# Reading mutations at an antibody interface with RelE

The surface covered on the mRNA interferase RelE, from the Terrabacteria group, takes in its N-terminal strand, the neighbouring helices and a short segment from later in the chain. The binder is an antibody Fv with chains VH and VL.

Target sequence: MNYQINFIPEALTDMKKLDHSVRPQVVKGIQKVSQNPVSIYQGGYGKPLGNKDDSNLTGLFKIKFRGIGIRVVYSVEEKQGVMTIIIVSVRADNQVYQEASKRKSKHNL

Starting design: VH: QVQLVQSGAEVKKPGSSVKVSCKASGGIFENYIYHWVRQAPGQGLEWIGRIILLLGILNYNQKFKGRATITADKSTSTAYMELSSLRSEDTAVYYCARSDPRIGGLFEYWGQGTLVTVSS VL: QIQLTQSPSSLSASVGDRVTITCSASSSILNVYWYQQKPGKAPKAWIYYTSNLQSGVPSRFSGSGSGTDYTLTISSLQPEDFATYYCQQYNFTSSTFGGGTKVEIK

All structures and binding effects described here come from computer prediction, not from experiments. Numbering runs sequentially along each chain rather than following an antibody scheme. Binder residues carry VH or VL, and all others belong to RelE. Each candidate is built from, and compared with, the best design so far, called the reference.

## VL S28F

What happens when this CDR-L1 serine becomes phenylalanine?

The candidate is predicted to bind worse. VL Ser28 only grazes target Met1, and the mutant yields no reliable pose, so contacts cannot explain the setback.

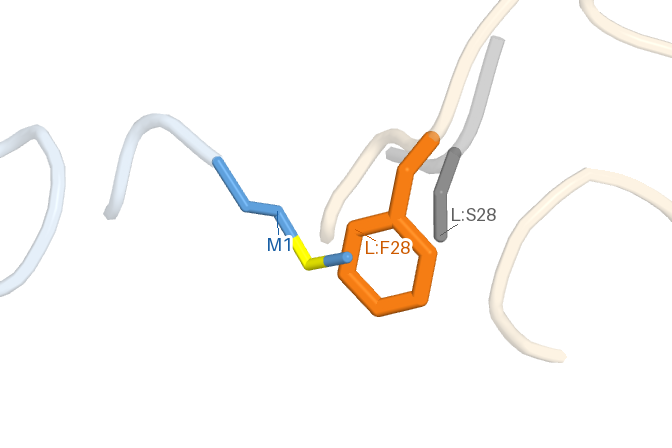
VL S28F overlaid on the reference pose near target Met1, with the old side chain gray, the new one orange and the target's residues blue. These views use one predicted model apiece and draw its polar contacts as dashes; some don't hold up in repeat predictions, and the text doesn't count them.

## VH R102V

How does valine fare in place of this CDR-H3 arginine?

It is predicted to bind worse. VH Arg102 rests against target Pro9. A short, branched valine may lack the same reach, though the mutant complex is too uncertain to confirm this.

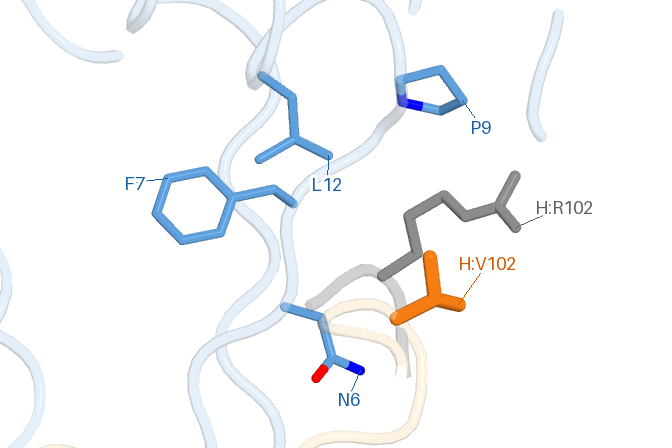
VH R102V overlaid on the reference pose, with target Asn6, Phe7, Pro9 and Leu12.

## VH G104R

What follows from replacing this CDR-H3 glycine with arginine?

Predicted binding is worse. The backbone of VH Gly104 hydrogen-bonds to target Asn6. No dependable pose emerges for arginine, which may be too large to sit so near the target strand.

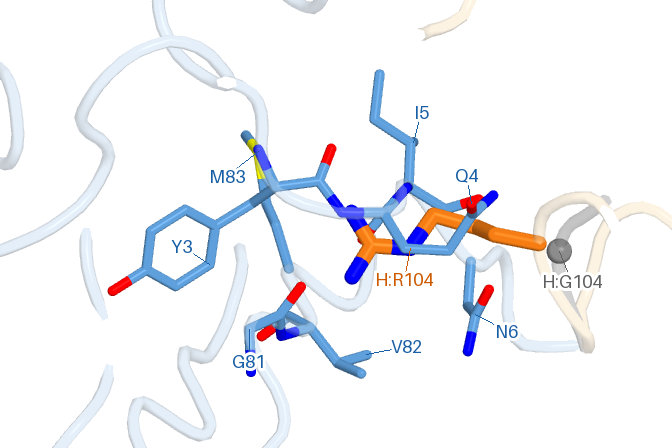
VH G104R overlaid on the reference pose, near target Gln4, Asn6 and Val82.

## VH G104A

And what does alanine do at the same position?

This candidate is predicted to bind far better and becomes the reference. The backbone hydrogen bond to target Asn6 persists, while VL Tyr49 stops leaning on target Gln4. These contacts do not explain the gain. Alanine is less flexible than glycine and may steady the loop without arginine's bulk.

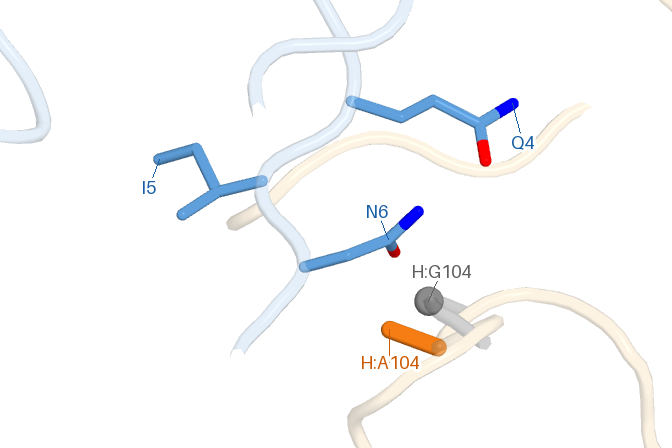
VH G104A beside target Gln4, Ile5 and Asn6.

## VL Y49K

What is the effect of exchanging this CDR-L2 tyrosine for lysine?

The mutant is predicted to bind far worse. VL Tyr49 hydrogen-bonds to target Asn6 and lies against Gln80 and Val82. Flexible, charged lysine probably cannot replace a flat ring with a polar tip, although its own placement is unresolved.

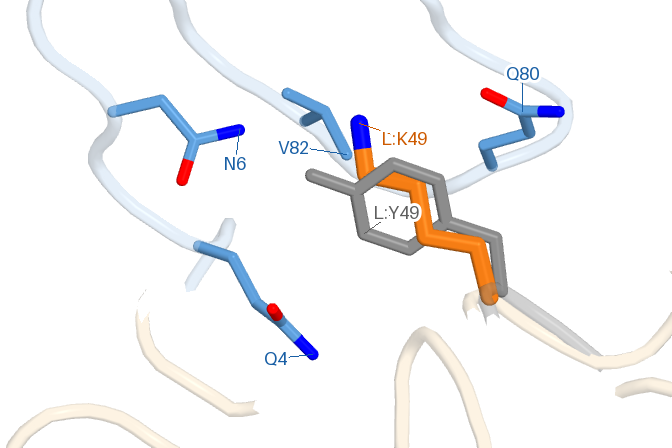
VL Y49K overlaid on the reference pose, with target Gln4, Asn6, Gln80 and Val82.

## VL Y90L + VL F92Y

What if two aromatic residues in CDR-L3 change together?

The pair is predicted to bind far worse. VL Tyr90 sits against target Gln4, which leucine hardly reaches. VL Phe92 contacts target Ile5, Val27 and Gln31; tyrosine keeps Ile5 and Gln31, while Val27 now meets VH Leu55. Both mutated sites give up contact, so neither can be blamed alone.

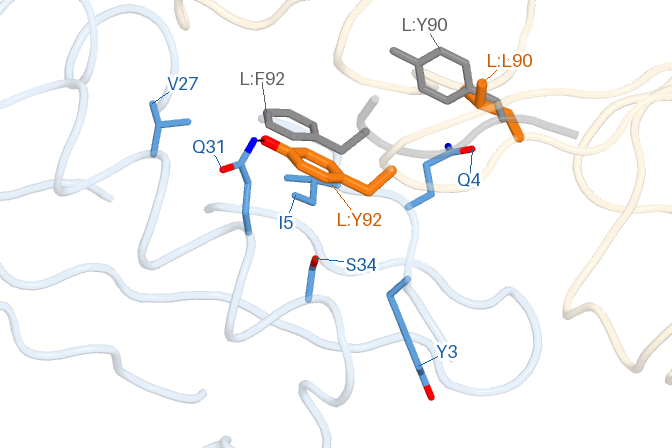
VL Y90L + VL F92Y among target Gln4, Ile5, Val27 and Gln31.

## VH P101E

How does glutamate compare with proline in CDR-H3?

It is predicted to bind far worse. VH Pro101 makes a main-chain hydrogen bond with the backbone of target Phe7 and touches Leu12. Glutamate retains Leu12 and forms a salt bridge with Lys16, but the pose changes and the backbone bond disappears. The charge pair apparently does not make up for that disruption.

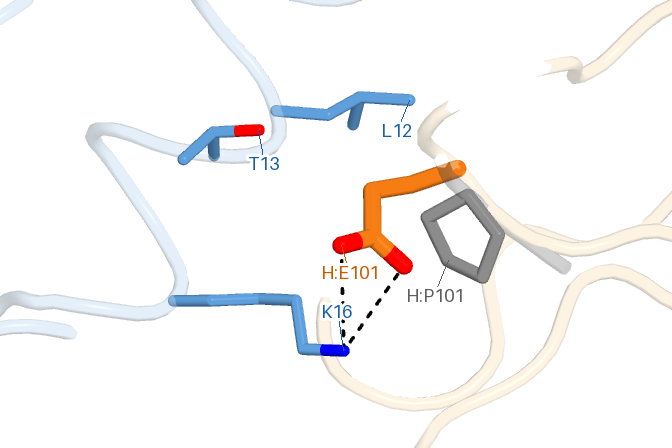
VH P101E with the earlier binder overlaid on the new pose, near target Leu12, Thr13 and Lys16.

## VL F92N

What comes of putting asparagine in place of this CDR-L3 phenylalanine?

The candidate is predicted to bind better, and the mutation joins VH G104A in the reference. Asparagine gives up target Val27 and Gln31, keeps Ile5 and reaches Asn2 and Ser34. It hydrogen-bonds to Ser34, and its backbone pairs with that of Tyr3.

Elsewhere, VH Leu55 gains contact with target Val27, VH Pro101 with Phe7, and VH Ala104 with Gln4. The smaller polar residue may let the whole binder settle more closely.

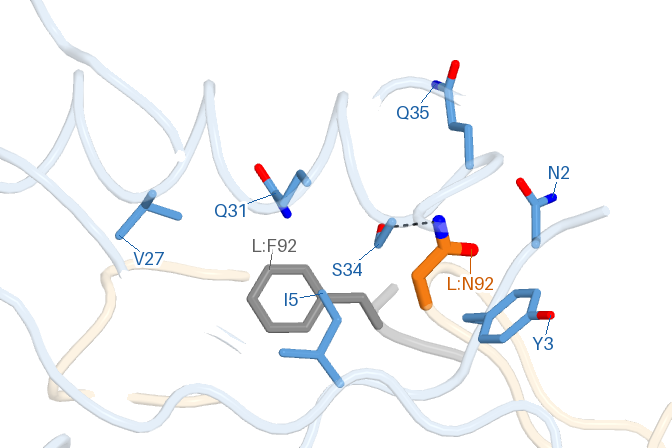
VL F92N among target Asn2, Tyr3, Ile5, Val27, Gln31 and Ser34.

## VL L30I

What does swapping leucine for its isomer do in CDR-L1?

Predicted binding becomes far worse. Isoleucine keeps leucine's contacts with target Met1, Tyr3 and Gly81 and adds Lys79 and Gln80. However, VL Asn92 loses its backbone bond to Tyr3 and its close fit against Ser34, and VH Leu55 leaves Met15. Branching nearer the backbone may shift how the binder sits.

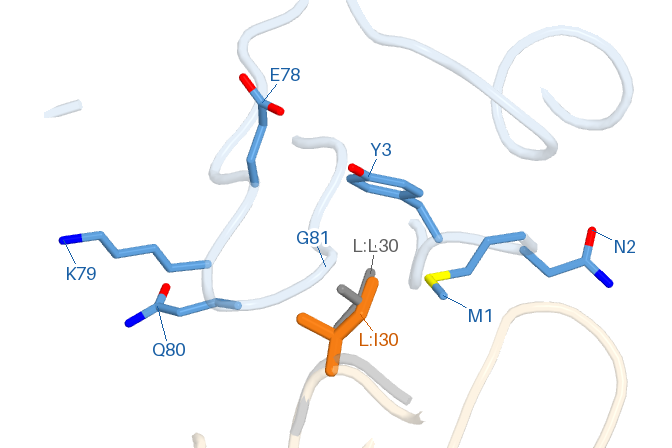
VL L30I with target Met1, Tyr3, Lys79, Gln80 and Gly81.

## VL Y33H

How does histidine perform in place of this CDR-L1 tyrosine?

The candidate is predicted to bind worse. VL Tyr33 hydrogen-bonds to target Gln4, whereas histidine only brushes it, probably because it is shorter. VH Pro101 also loses its side-on contact with Phe7, as VH Ala104 does with Gln4 and VL Asn92 with Asn2.

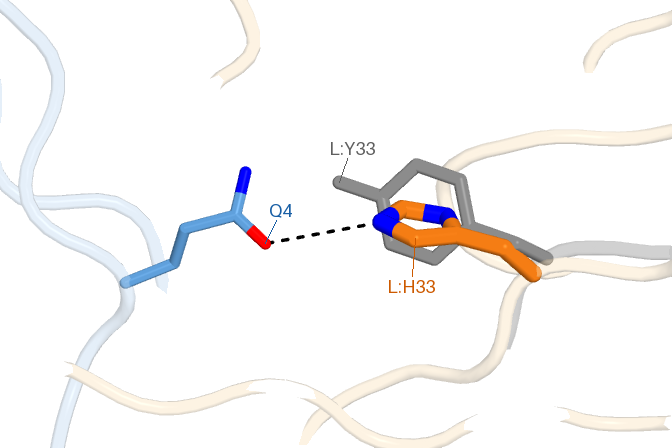
VL Y33H beside target Gln4.

## VH N31Y

What changes when this CDR-H1 asparagine becomes tyrosine?

Predicted binding stays about the same, so the reference stands. Contact with target Leu12 gives way to a hydrogen bond with Thr13. VL Asn92 gains bonds to the backbone of Tyr3 and Ile5, while VH Leu55, VH Pro101 and VH Ala104 each lose some contact. The gains and losses may cancel.

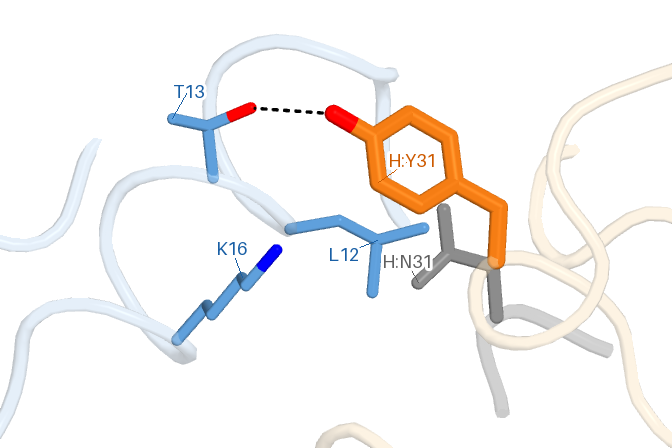
VH N31Y near target Leu12, Thr13 and Lys16.

## VH R102Q

What does glutamine do in place of the CDR-H3 arginine?

It is predicted to bind about equally well and is not carried forward. Both residues lie against target Pro9 and bond to Asn6 through their backbone. Alongside the earlier valine result, this suggests that a long side chain, unbranched near its base, matters more than charge.

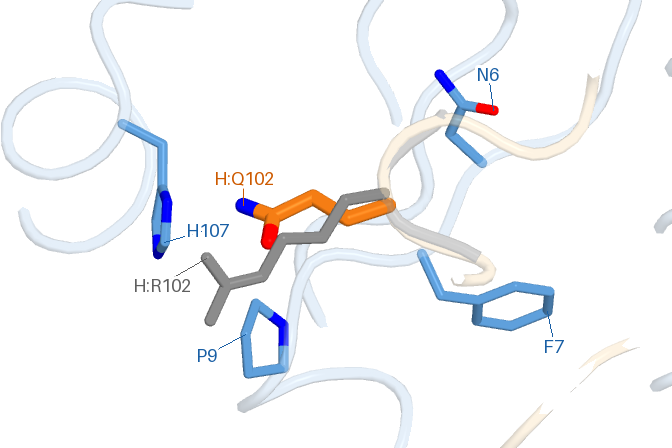
VH R102Q with target Asn6, Phe7, Pro9 and His107.

## VL S28W

What results from placing tryptophan at this CDR-L1 serine?

Predicted binding is essentially unchanged, and serine stays. Tryptophan lies against target Met1, which serine only skims, yet brings no evident benefit. Phenylalanine fared worse here in an earlier reference, so bulk alone does not explain the two results.

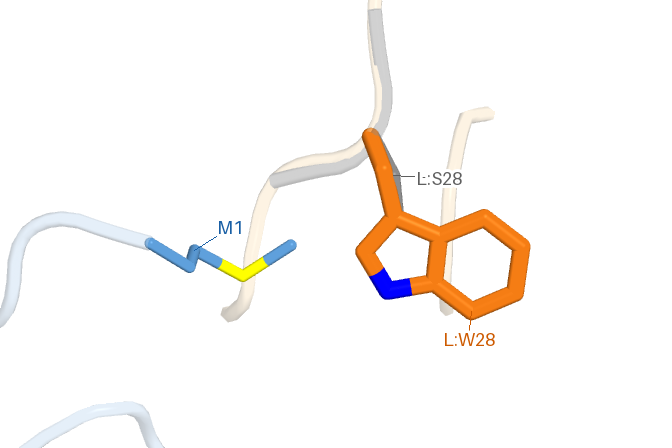
VL S28W beside target Met1.

## VH E30T + VH L54R

What if CDR-H1 loses a glutamate while CDR-H2 gains an arginine?

The combination is predicted to bind worse. VH Glu30 forms a salt bridge with target Lys16, whereas threonine makes no lasting contact. VH Arg54 touches Leu12 and Lys16 as leucine does, and VH Lys74 now approaches Lys16, among other shifts. More positive surroundings probably suit that target lysine poorly, but the two mutations' effects cannot be separated.

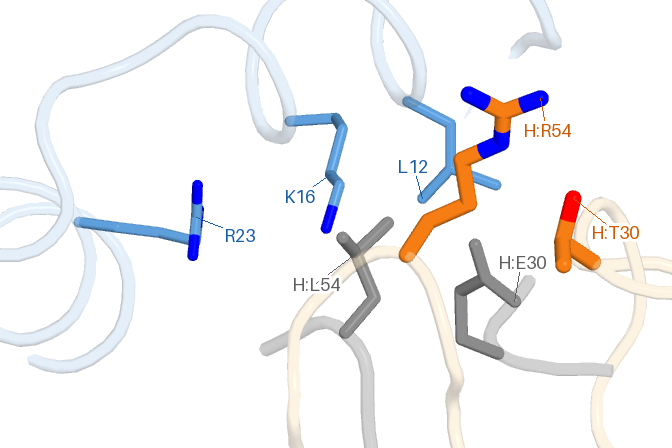
VH E30T + VH L54R near target Leu12, Lys16 and Arg23.

## VH L55Y

How does the interface respond to tyrosine at this CDR-H2 leucine?

The mutant is predicted to bind far worse. VH Leu55 nestles among target Phe7, Met15 and Val27. This hydrophobic patch may not accommodate a larger ring bearing a hydroxyl, though there is no trustworthy mutant pose to check.

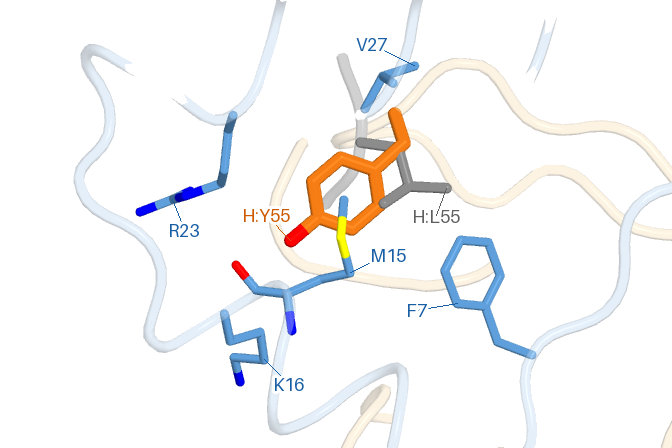
VH L55Y among target Phe7, Met15, Lys16, Arg23 and Val27.

## VL N91W

What is the result of turning this CDR-L3 asparagine into tryptophan?

Far worse binding is predicted. Tryptophan keeps the contact with target Asn2 and adds a hydrogen bond to its backbone. Next door, however, VL Asn92 loses its backbone pairing with Tyr3 and its fit against Asn2 and Ser34. The large ring seems to gain its bond at its neighbour's expense.

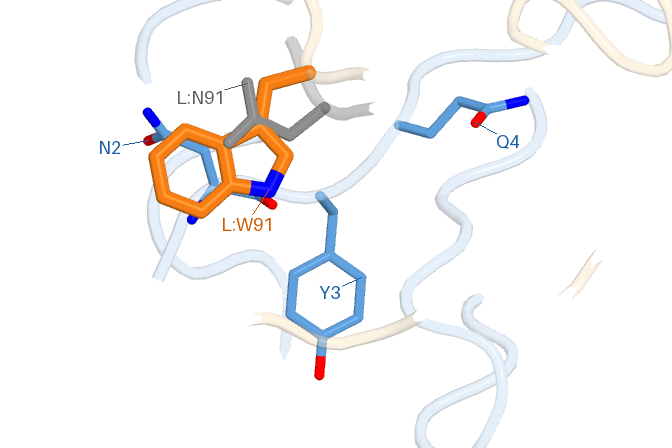
VL N91W beside target Asn2, Tyr3 and Gln4.

## VL L30F + VL N91D

What happens with phenylalanine in CDR-L1 and aspartate in CDR-L3 together?

This candidate is predicted to bind better and becomes the reference. VL Phe30 keeps target Met1, Tyr3 and Gly81 and adds Gln80, while VL Asp91 touches Asn2 as asparagine does. VL Tyr49 gains a hydrogen bond to Gln4, and VH Glu30 fits against Lys16. Unlike VL L30I or VL N91W, the pair preserves the contacts of VL Asn92, which may matter. Neither mutation is tested alone, so the credit stays with the pair.

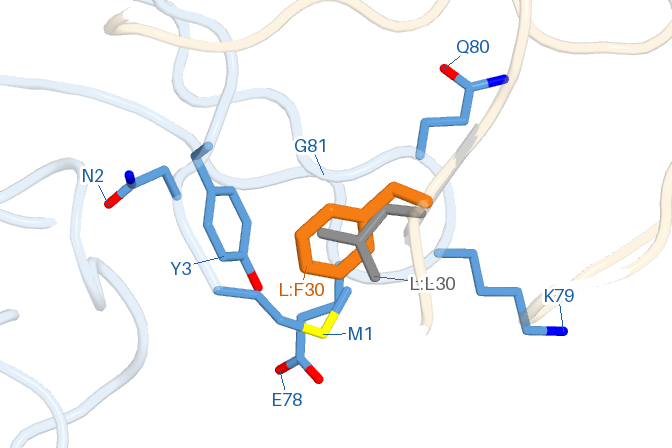
VL L30F with target Met1, Tyr3, Gln80 and Gly81.

## VH G104A + VL L30F + VL N91D + VL F92N

The best design overall carries these four mutations. It is predicted to bind far better than the start, with a confidently modelled interface.

Final design: VH: QVQLVQSGAEVKKPGSSVKVSCKASGGIFENYIYHWVRQAPGQGLEWIGRIILLLGILNYNQKFKGRATITADKSTSTAYMELSSLRSEDTAVYYCARSDPRIAGLFEYWGQGTLVTVSS VL: QIQLTQSPSSLSASVGDRVTITCSASSSIFNVYWYQQKPGKAPKAWIYYTSNLQSGVPSRFSGSGSGTDYTLTISSLQPEDFATYYCQQYDNTSSTFGGGTKVEIK

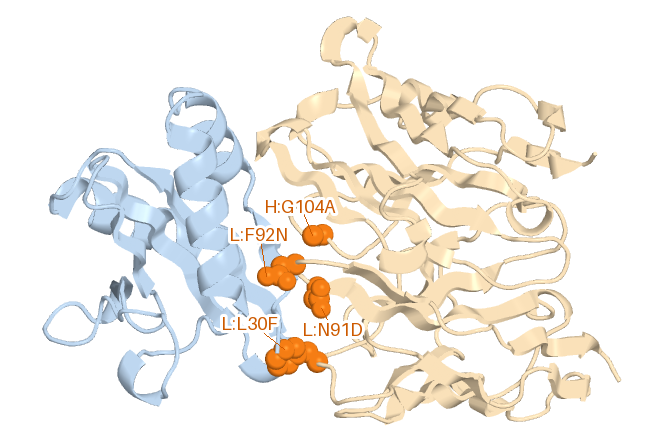
The whole final complex, with the target pale blue, the binder pale orange and side chains that differ from the start as orange spheres.

## What RelE wants from a binder

The predictions favor close hydrogen bonding along the target's N-terminal stretch. VH Pro101 and VL Asn92 pair with its backbone at Phe7 and Tyr3, while VL Tyr33, VL Tyr49 and VL Tyr90 gather around Gln4. Near target Asn6, VH position 104 does best with a small alanine, and VH position 102 accepts a long arginine or glutamine.

On the helical side, the models favor leucine at VH position 55 for the hydrophobic patch, and acidic VH Glu30 together with nonpolar VH Leu54 beside target Lys16. Around target Met1 and Asn2, they favor aromatic VL Phe30 combined with compact, polar VL Asp91.

The predictions argue against bulky replacements at VH 55, VH 104 and VL 91, branching next to the backbone at VH 102 and VL 30, removal of the interface tyrosines, and added positive charge near target Lys16. A new local contact tends not to improve predicted binding when it costs a backbone hydrogen bond to the target's N-terminal stretch.